Scientist: The target is a DUF6966 domain-containing protein from Enterobacterales, possibly just one domain of it: MKEEIKKLMMKIIVLLAESDEALWVNRFEWLNYCIDTHYDDALYEIKQLFGSANSFNDLILHRNGYMLKKENDELSSLQDELYSLLKKEIANRNAICGKNDI

The starting binder is a nanobody: QVQLQESGGGLVQAGGSLRLSCAASGSISSFSIIGWYRQAPGKLRELVAAINSDGIAAYADSVKGRFTISRDNAKNTVYLQMNSLKAEDTAVYYCNARRWAGRVLYDYWGQGTQVTVSS

The predicted pose of the binder on its target:
Amino acid sequence: MKEEIKKLMMKIIVLLAESDEALWVNRFEWLNYCIDTHYDDALYEIKQLFGSANSFNDLILHRNGYMLKKENDELSSLQDELYSLLKKEIANRNAICGKNDI
Amino acid sequence: QVQLQESGGGLVQAGGSLRLSCAASGSISSFSIIGWYRQAPGKLRELVAAINSDGIAAYADSVKGRFTISRDNAKNTVYLQMNSLKAEDTAVYYCNARRWAGRVLYDYWGQGTQVTVSS
């Protein structure tokens, strides 16, 4: 499952780089690096991006002030897939270590 | 101090192919992401393709299915195979490599190689 998550991260990084979202590019590149060094922490940090208002889940891609319809449709699909994989992988790793009440 | 040198650019007819090379002066195994960017006159530099340390690649939508990024760690070289070239692909192509040392990002760029696609 780690390899699937890394593939989605790379696709998202390239998509963000096609837009005006340099700060999100840097954030995803850092988290993608952390997958190899601090996997469980990286999983939780990536999942937290989908949380509150102004989160990754709320991101709308623009270029020069114009909404990028095709890129936003692709982003939405990648967001759904990544979130699903993150939930499954976190649950799987928690099951190995026993049940957590968080 | 890593230096990147691009090669393989040139003039090619539409529908043709080129392979770009990015040779590094040191080991490429330490870079988290290596990418190819391009810049046409009067346009912003744009990402074309990227590859991570595990060989996982991703592509801009405009080049998917036509371009392939690959790496050869033994030669410290990254390649961009460009097939089915179009006039829109005319640009200076730059190699970029990024490495984290702790939380510090080191960002290295080559000087670029010109690709010109004639119709």

How does it sit on the target?

Colleague: All structures and binding effects here are computed estimates, untested by experiment. Numbering is sequential along each chain, not by an antibody scheme.

The binder lies against target helices. Its CDR2 loop covers target K6, K7, M10 and V14, while CDR1 reaches target M10, I13, E29 and Y33. CDR3 meets target N26, E29, W30 and Y33. In the binder's framework, L47 rests against target V14 and A17, and D61 and K64 form salt bridges with target K70 and E74, respectively.

Scientist: Binder D54, in CDR2, forms a salt bridge with target K6 but lies near the like-charged target D36. Is predicted binding up, down or flat after D54E?

Colleague: Down. The model cannot place this design reliably. Glutamate keeps the charge, so its extra length may be the difficulty.

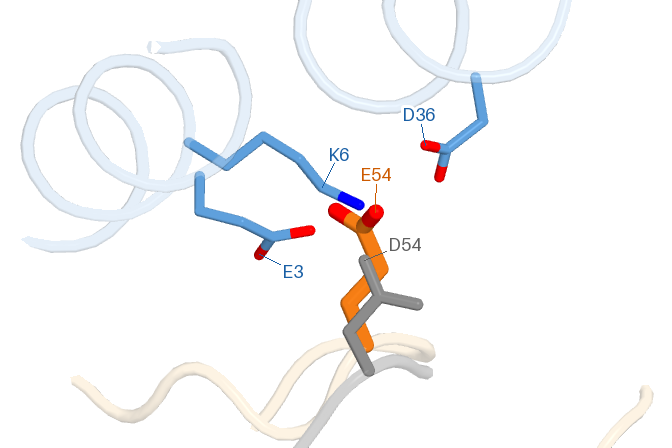
D54E near target E3, K6 and D36, overlaid on the earlier pose, with the old side chain gray, the new one orange and target residues blue. Dashes in these pictures mark polar contacts in a single prediction; the text follows the consensus of the predictions, so the two can differ.

Scientist: Binder I56 in CDR2 touches target K6, K7 and M10. In CDR3, W100 lies against target W30 and Y33, while L105 has no consistent partner. Where is I56R/W100Y/L105Y predicted to land relative to the baseline, our best design so far?

Colleague: Below it, with no dependable binding position. Charging a hydrophobic contact or shrinking an aromatic one could each cost packing, but this design cannot separate the edits.

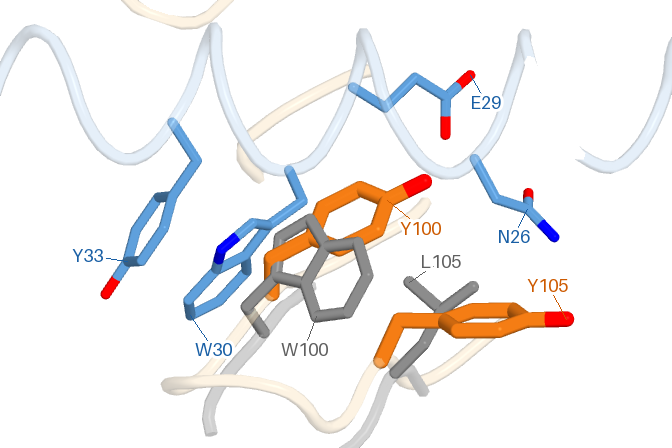
W100Y and L105Y, overlaid on the earlier pose, with target N26, E29, W30 and Y33.

Scientist: Binder N52, in CDR2, rests against target M10. Would N52E likely compromise the hold?

Colleague: Yes, the predicted hold weakens, and the placement is uncertain. In this sequence, another acid close to binder D54 may concentrate too much negative charge.

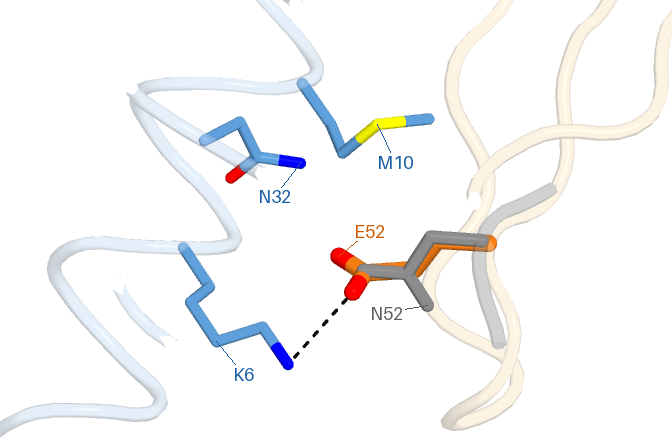
N52E with target K6, M10 and N32.

Scientist: If W100I replaced the binder tryptophan lying against target W30 and Y33, would the modelled complex be more or less stable?

Colleague: Less stable. No trustworthy arrangement emerges, but isoleucine plausibly cannot cover those aromatic residues as a broad, flat ring does.

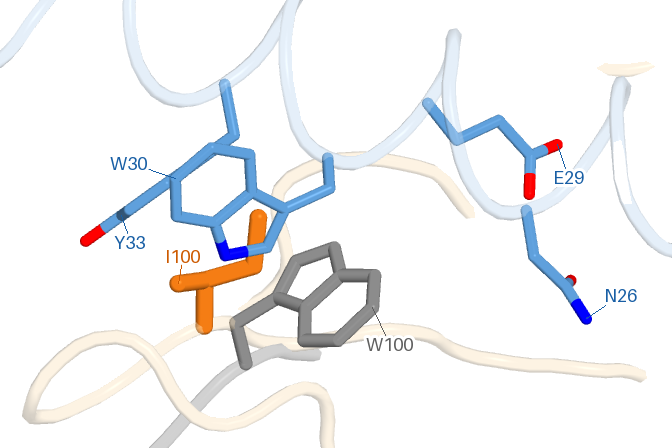
W100I with target N26, E29, W30 and Y33.

Scientist: Binder R103, in CDR3, also leans on target W30. Which direction does predicted affinity move with R103G?

Colleague: Downward, and the docking is unresolved. Glycine removes a side chain that can lie along a ring, and it may also loosen the loop.

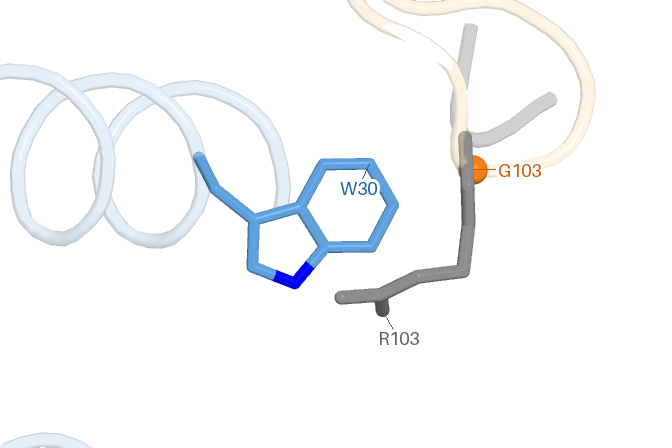
R103G beside target W30.

Scientist: I56V trims the binder side chain touching target K6, K7 and M10. Is expected binding up, down or flat?

Colleague: Down. The new contacts are uncertain, though valine, one carbon smaller, may fall short of the methionine and the lysines' hydrocarbon stems.

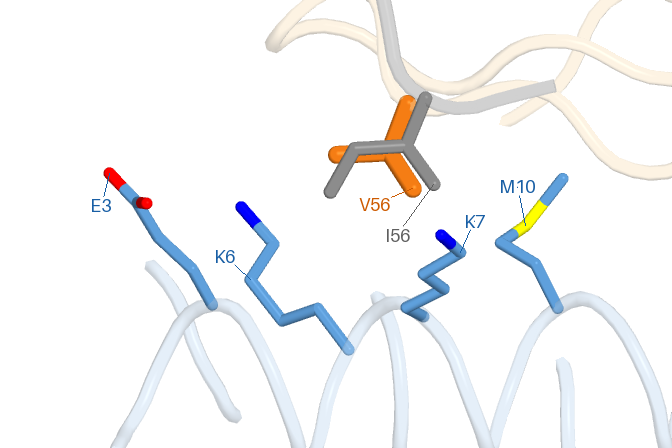
I56V with target E3, K6, K7 and M10.

Scientist: Binder G102, in CDR3, only grazes target W30. Where does G102S land against the baseline?

Colleague: Below it in the predictions, without a settled placement. So faint an original contact doesn't explain the loss.

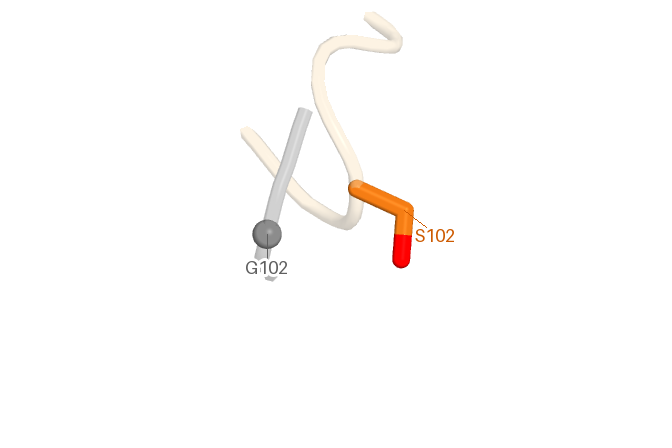
G102S, with no target residue close enough to draw.

Scientist: Binder R98, in CDR3, hydrogen-bonds to target N26 and lies against target E29, forming a salt bridge. Would R98K likely compromise the hold?

Colleague: Unlikely; the hold is predicted to tighten, and R98K joins the baseline. Lysine keeps the packing and salt bridge with target E29 but loses the hydrogen bond, and binder D61 now sits near the like charge of target E18. Those changes don't account for the gain; perhaps the slimmer cation fits more easily.

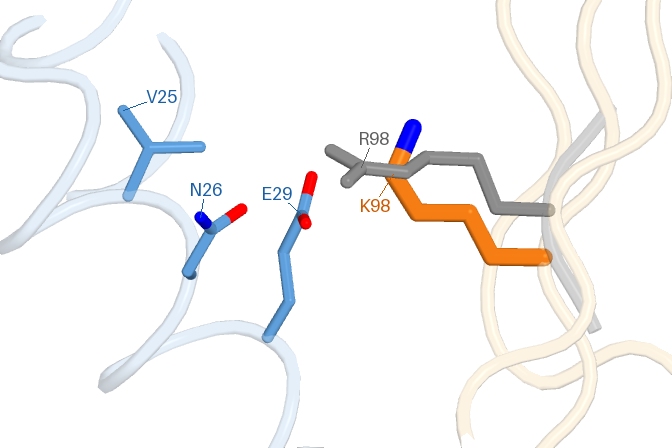
R98K with target V25, N26 and E29.

Scientist: Binder S32 in CDR1 touches target Y33, binder I56 meets target K6, K7 and M10, and binder G102 now skims target W30 and Y33. With S32K/I56V/G102N, would the complex be more or less stable?

Colleague: Far less stable, by prediction, with no reliable geometry. I56V was unfavorable alone on the starting design and may contribute, but the blame cannot be divided here.

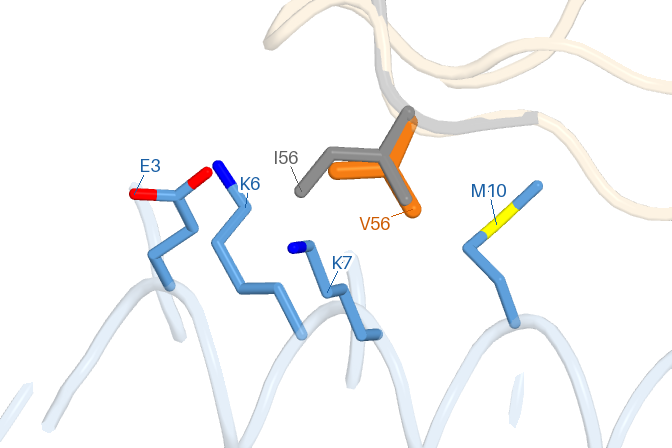
I56V from the combined edit, overlaid on the earlier pose, with target E3, K6, K7 and M10.

Scientist: D54Y removes the binder acid paired with target K6 and close to target D36. Which way does computed affinity move?

Colleague: Sharply downward, and the binder finds no clear position. Losing the salt bridge and adding bulk may outweigh any relief from repulsion. Together with D54E, this suggests that both charge and short length matter.

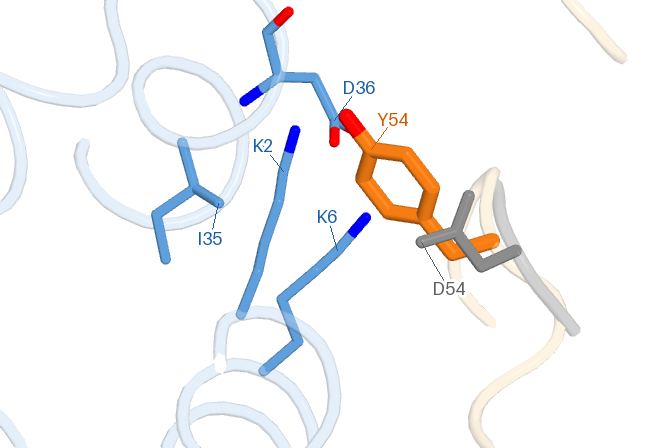
D54Y, overlaid on the earlier pose, with target K2, K6, I35 and D36.

Scientist: G102P replaces the binder glycine that brushes target W30 and Y33. Predicted binding: up, down or flat?

Colleague: Down, by a lot. There are no dependable contacts to interpret, but proline restricts the backbone and might distort CDR3.

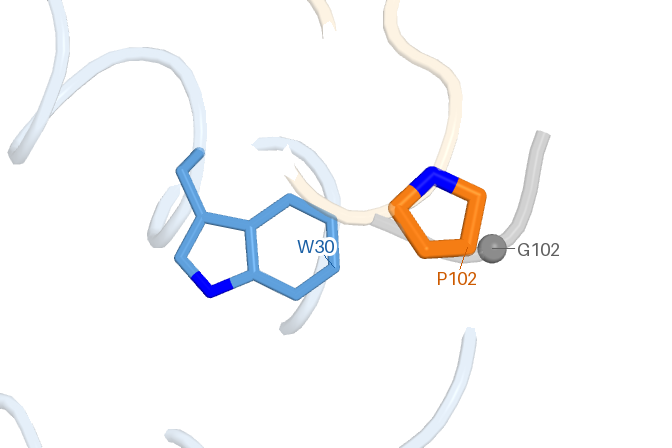
G102P beside target W30.

Scientist: Take I56R alone, at the binder's contact with target K6, K7 and M10. Where does that design land?

Colleague: Far below the baseline in predicted binding, with its placement in doubt. Arginine would bring positive charge toward two lysines. Given the valine result too, this spot seems to suit a hydrophobic side chain of isoleucine's size.

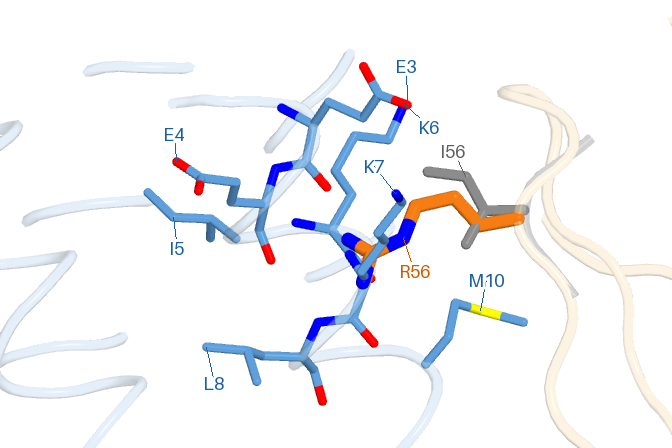
I56R, overlaid on the earlier pose, with target residues including E3, K6, K7 and M10.

Scientist: Binder A50, in CDR2, hardly reaches target M10 and V14. Would A50V likely compromise the hold?

Colleague: Unlikely; the modelled hold tightens, so A50V is carried forward with R98K. Valine now nestles against target M10, although binder I56 loses its contact there. The added methyl groups probably fill spare room beside the methionine.

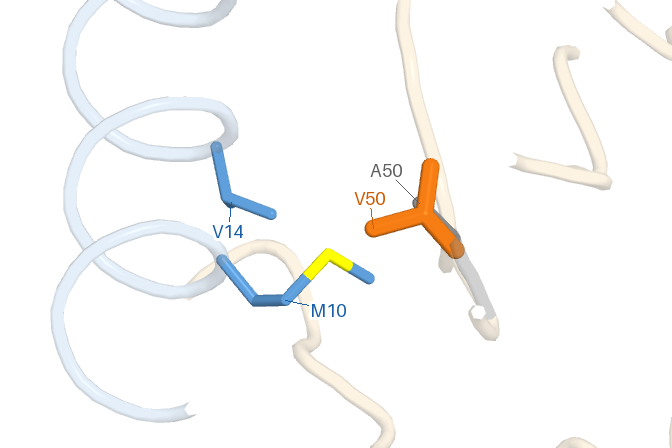
A50V with target M10 and V14.

Scientist: In the binder's CDR2, N52 touches target M10 and S53 grazes target D36, while L105 in CDR3 still lacks a steady partner. Would N52E/S53K/L105K make the complex more or less stable?

Colleague: More stable, as modelled, and all three enter the baseline. Binder E52 keeps the M10 contact and adds packing and a salt bridge with target K6, despite lying near the acidic target D36. Binder K53 only brushes that aspartate. Binder K105 hydrogen-bonds to target N26 and forms a salt bridge with target E29. Elsewhere, binder I56 gains contact with target E3 and K6, while binder L47 loses target A17.

N52E alone was unfavorable earlier, so context matters. The neighboring lysine may offset its charge, or the other edits may outweigh a cost. No single edit can take the credit.

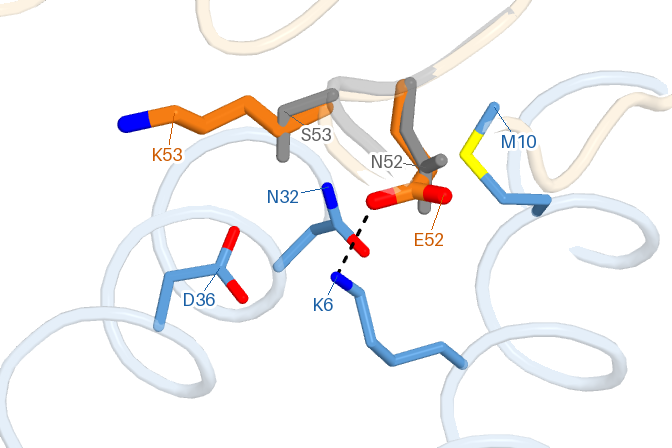
N52E and S53K with target K6, M10, N32 and D36.

Scientist: Binder A58, in CDR2, sits against target M10 and V14. Which direction does predicted affinity take with A58I?

Colleague: Steeply downward. Isoleucine keeps both contacts and adds target K11, but binder I33 trades target E29 for M10, binder E52 loses its packing against target K6, and binder D61 loses its backbone hydrogen bond to target E18. The extra bulk seems to shift the binder. Unlike position 50, this alanine was already in close contact.

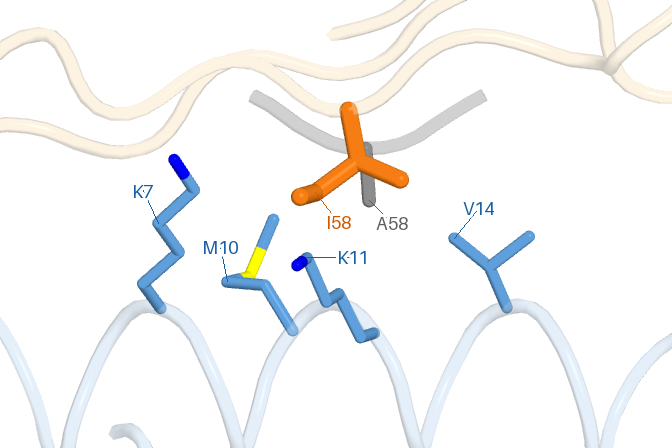
A58I with target K7, M10, K11 and V14.

Scientist: Binder G102 lightly touches target W30 in this baseline. Is computed binding up, down or flat after G102N alone?

Colleague: Essentially flat, so glycine stays. Asparagine makes no lasting target contact, and binder L47 regains target A17. Glycine is apparently not essential in this background, and the contacts don't explain why serine fared worse earlier.

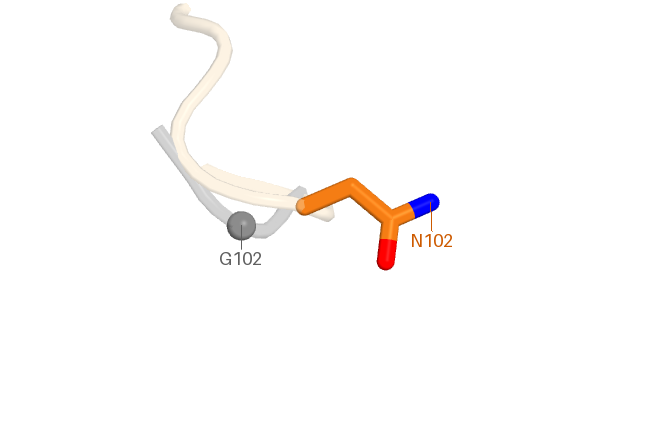
G102N, with no target residue near enough to show.

Scientist: Binder I51, in CDR2, makes only glancing contact with target M10. Where does I51P land relative to the baseline?

Colleague: Far below it in the predictions, with no convincing docked arrangement. Proline removes a backbone hydrogen-bond donor and may disturb the strand that positions binder V50 and E52.

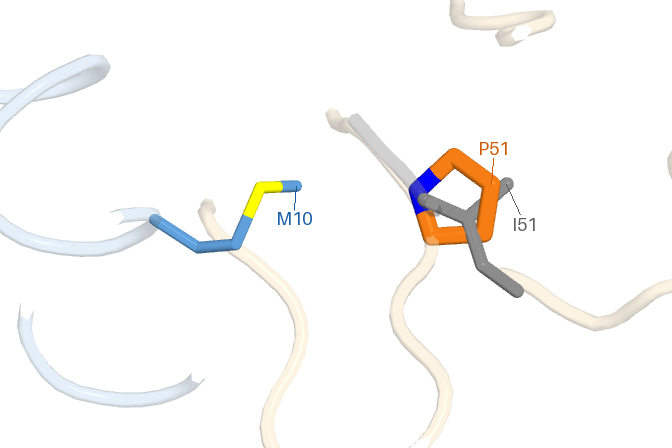
I51P, overlaid on the earlier pose, beside target M10.

Scientist: Binder K105 has its hydrogen bond to target N26 and its salt bridge with target E29. Would K105N likely compromise the hold?

Colleague: Yes, a weaker hold is expected, so lysine stays. Asparagine scarcely reaches either partner, although binder L47 recovers target A17. Lysine's length and charge probably both help here.

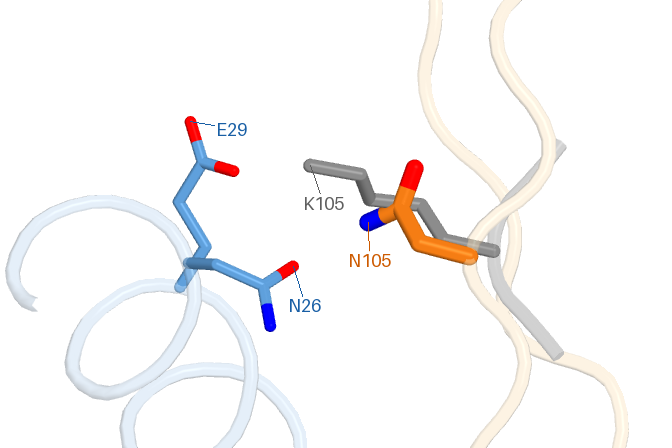
K105N with target N26 and E29.

Scientist: Which design comes out best overall?

Colleague: The one carrying A50V/N52E/S53K/R98K/L105K. It is predicted to bind far better than the start, with a confidently modelled interface: QVQLQESGGGLVQAGGSLRLSCAASGSISSFSIIGWYRQAPGKLRELVAVIEKDGIAAYADSVKGRFTISRDNAKNTVYLQMNSLKAEDTAVYYCNAKRWAGRVKYDYWGQGTQVTVSS

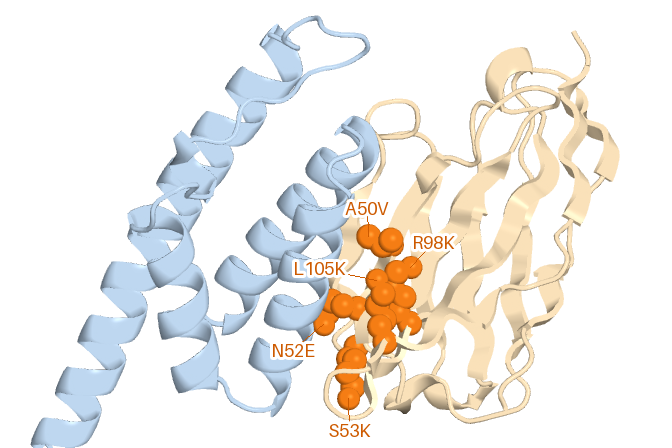
The whole final complex, with the target pale blue, the binder pale orange and the side chains changed from the start as orange spheres.

Scientist: What does this target want from a binder?

Colleague: The predictions favor carefully sized hydrophobic side chains around target M10 and V14: valine at binder position 50, isoleucine at 56 and a small alanine at 58. They favor acids facing target K6, with a short aspartate at binder 54 and, in the company of S53K/L105K, glutamate at 52.

In CDR3, they favor lysines at 98 and 105 near target E29. In the final model, binder K98 lies against that glutamate, while binder K105 supplies the salt bridge and a hydrogen bond to target N26. Target W30 and Y33 suit the broad ring of binder W100, with the long side chain of binder R103 also covering target W30. The framework salt bridges from binder D61 and K64 persist, though no edit tests them.

The predictions argue against bulk at binder 54 or 58, positive charge or a shorter side chain at 56, stripping down 100, 103 or 105, and proline at 51 or 102.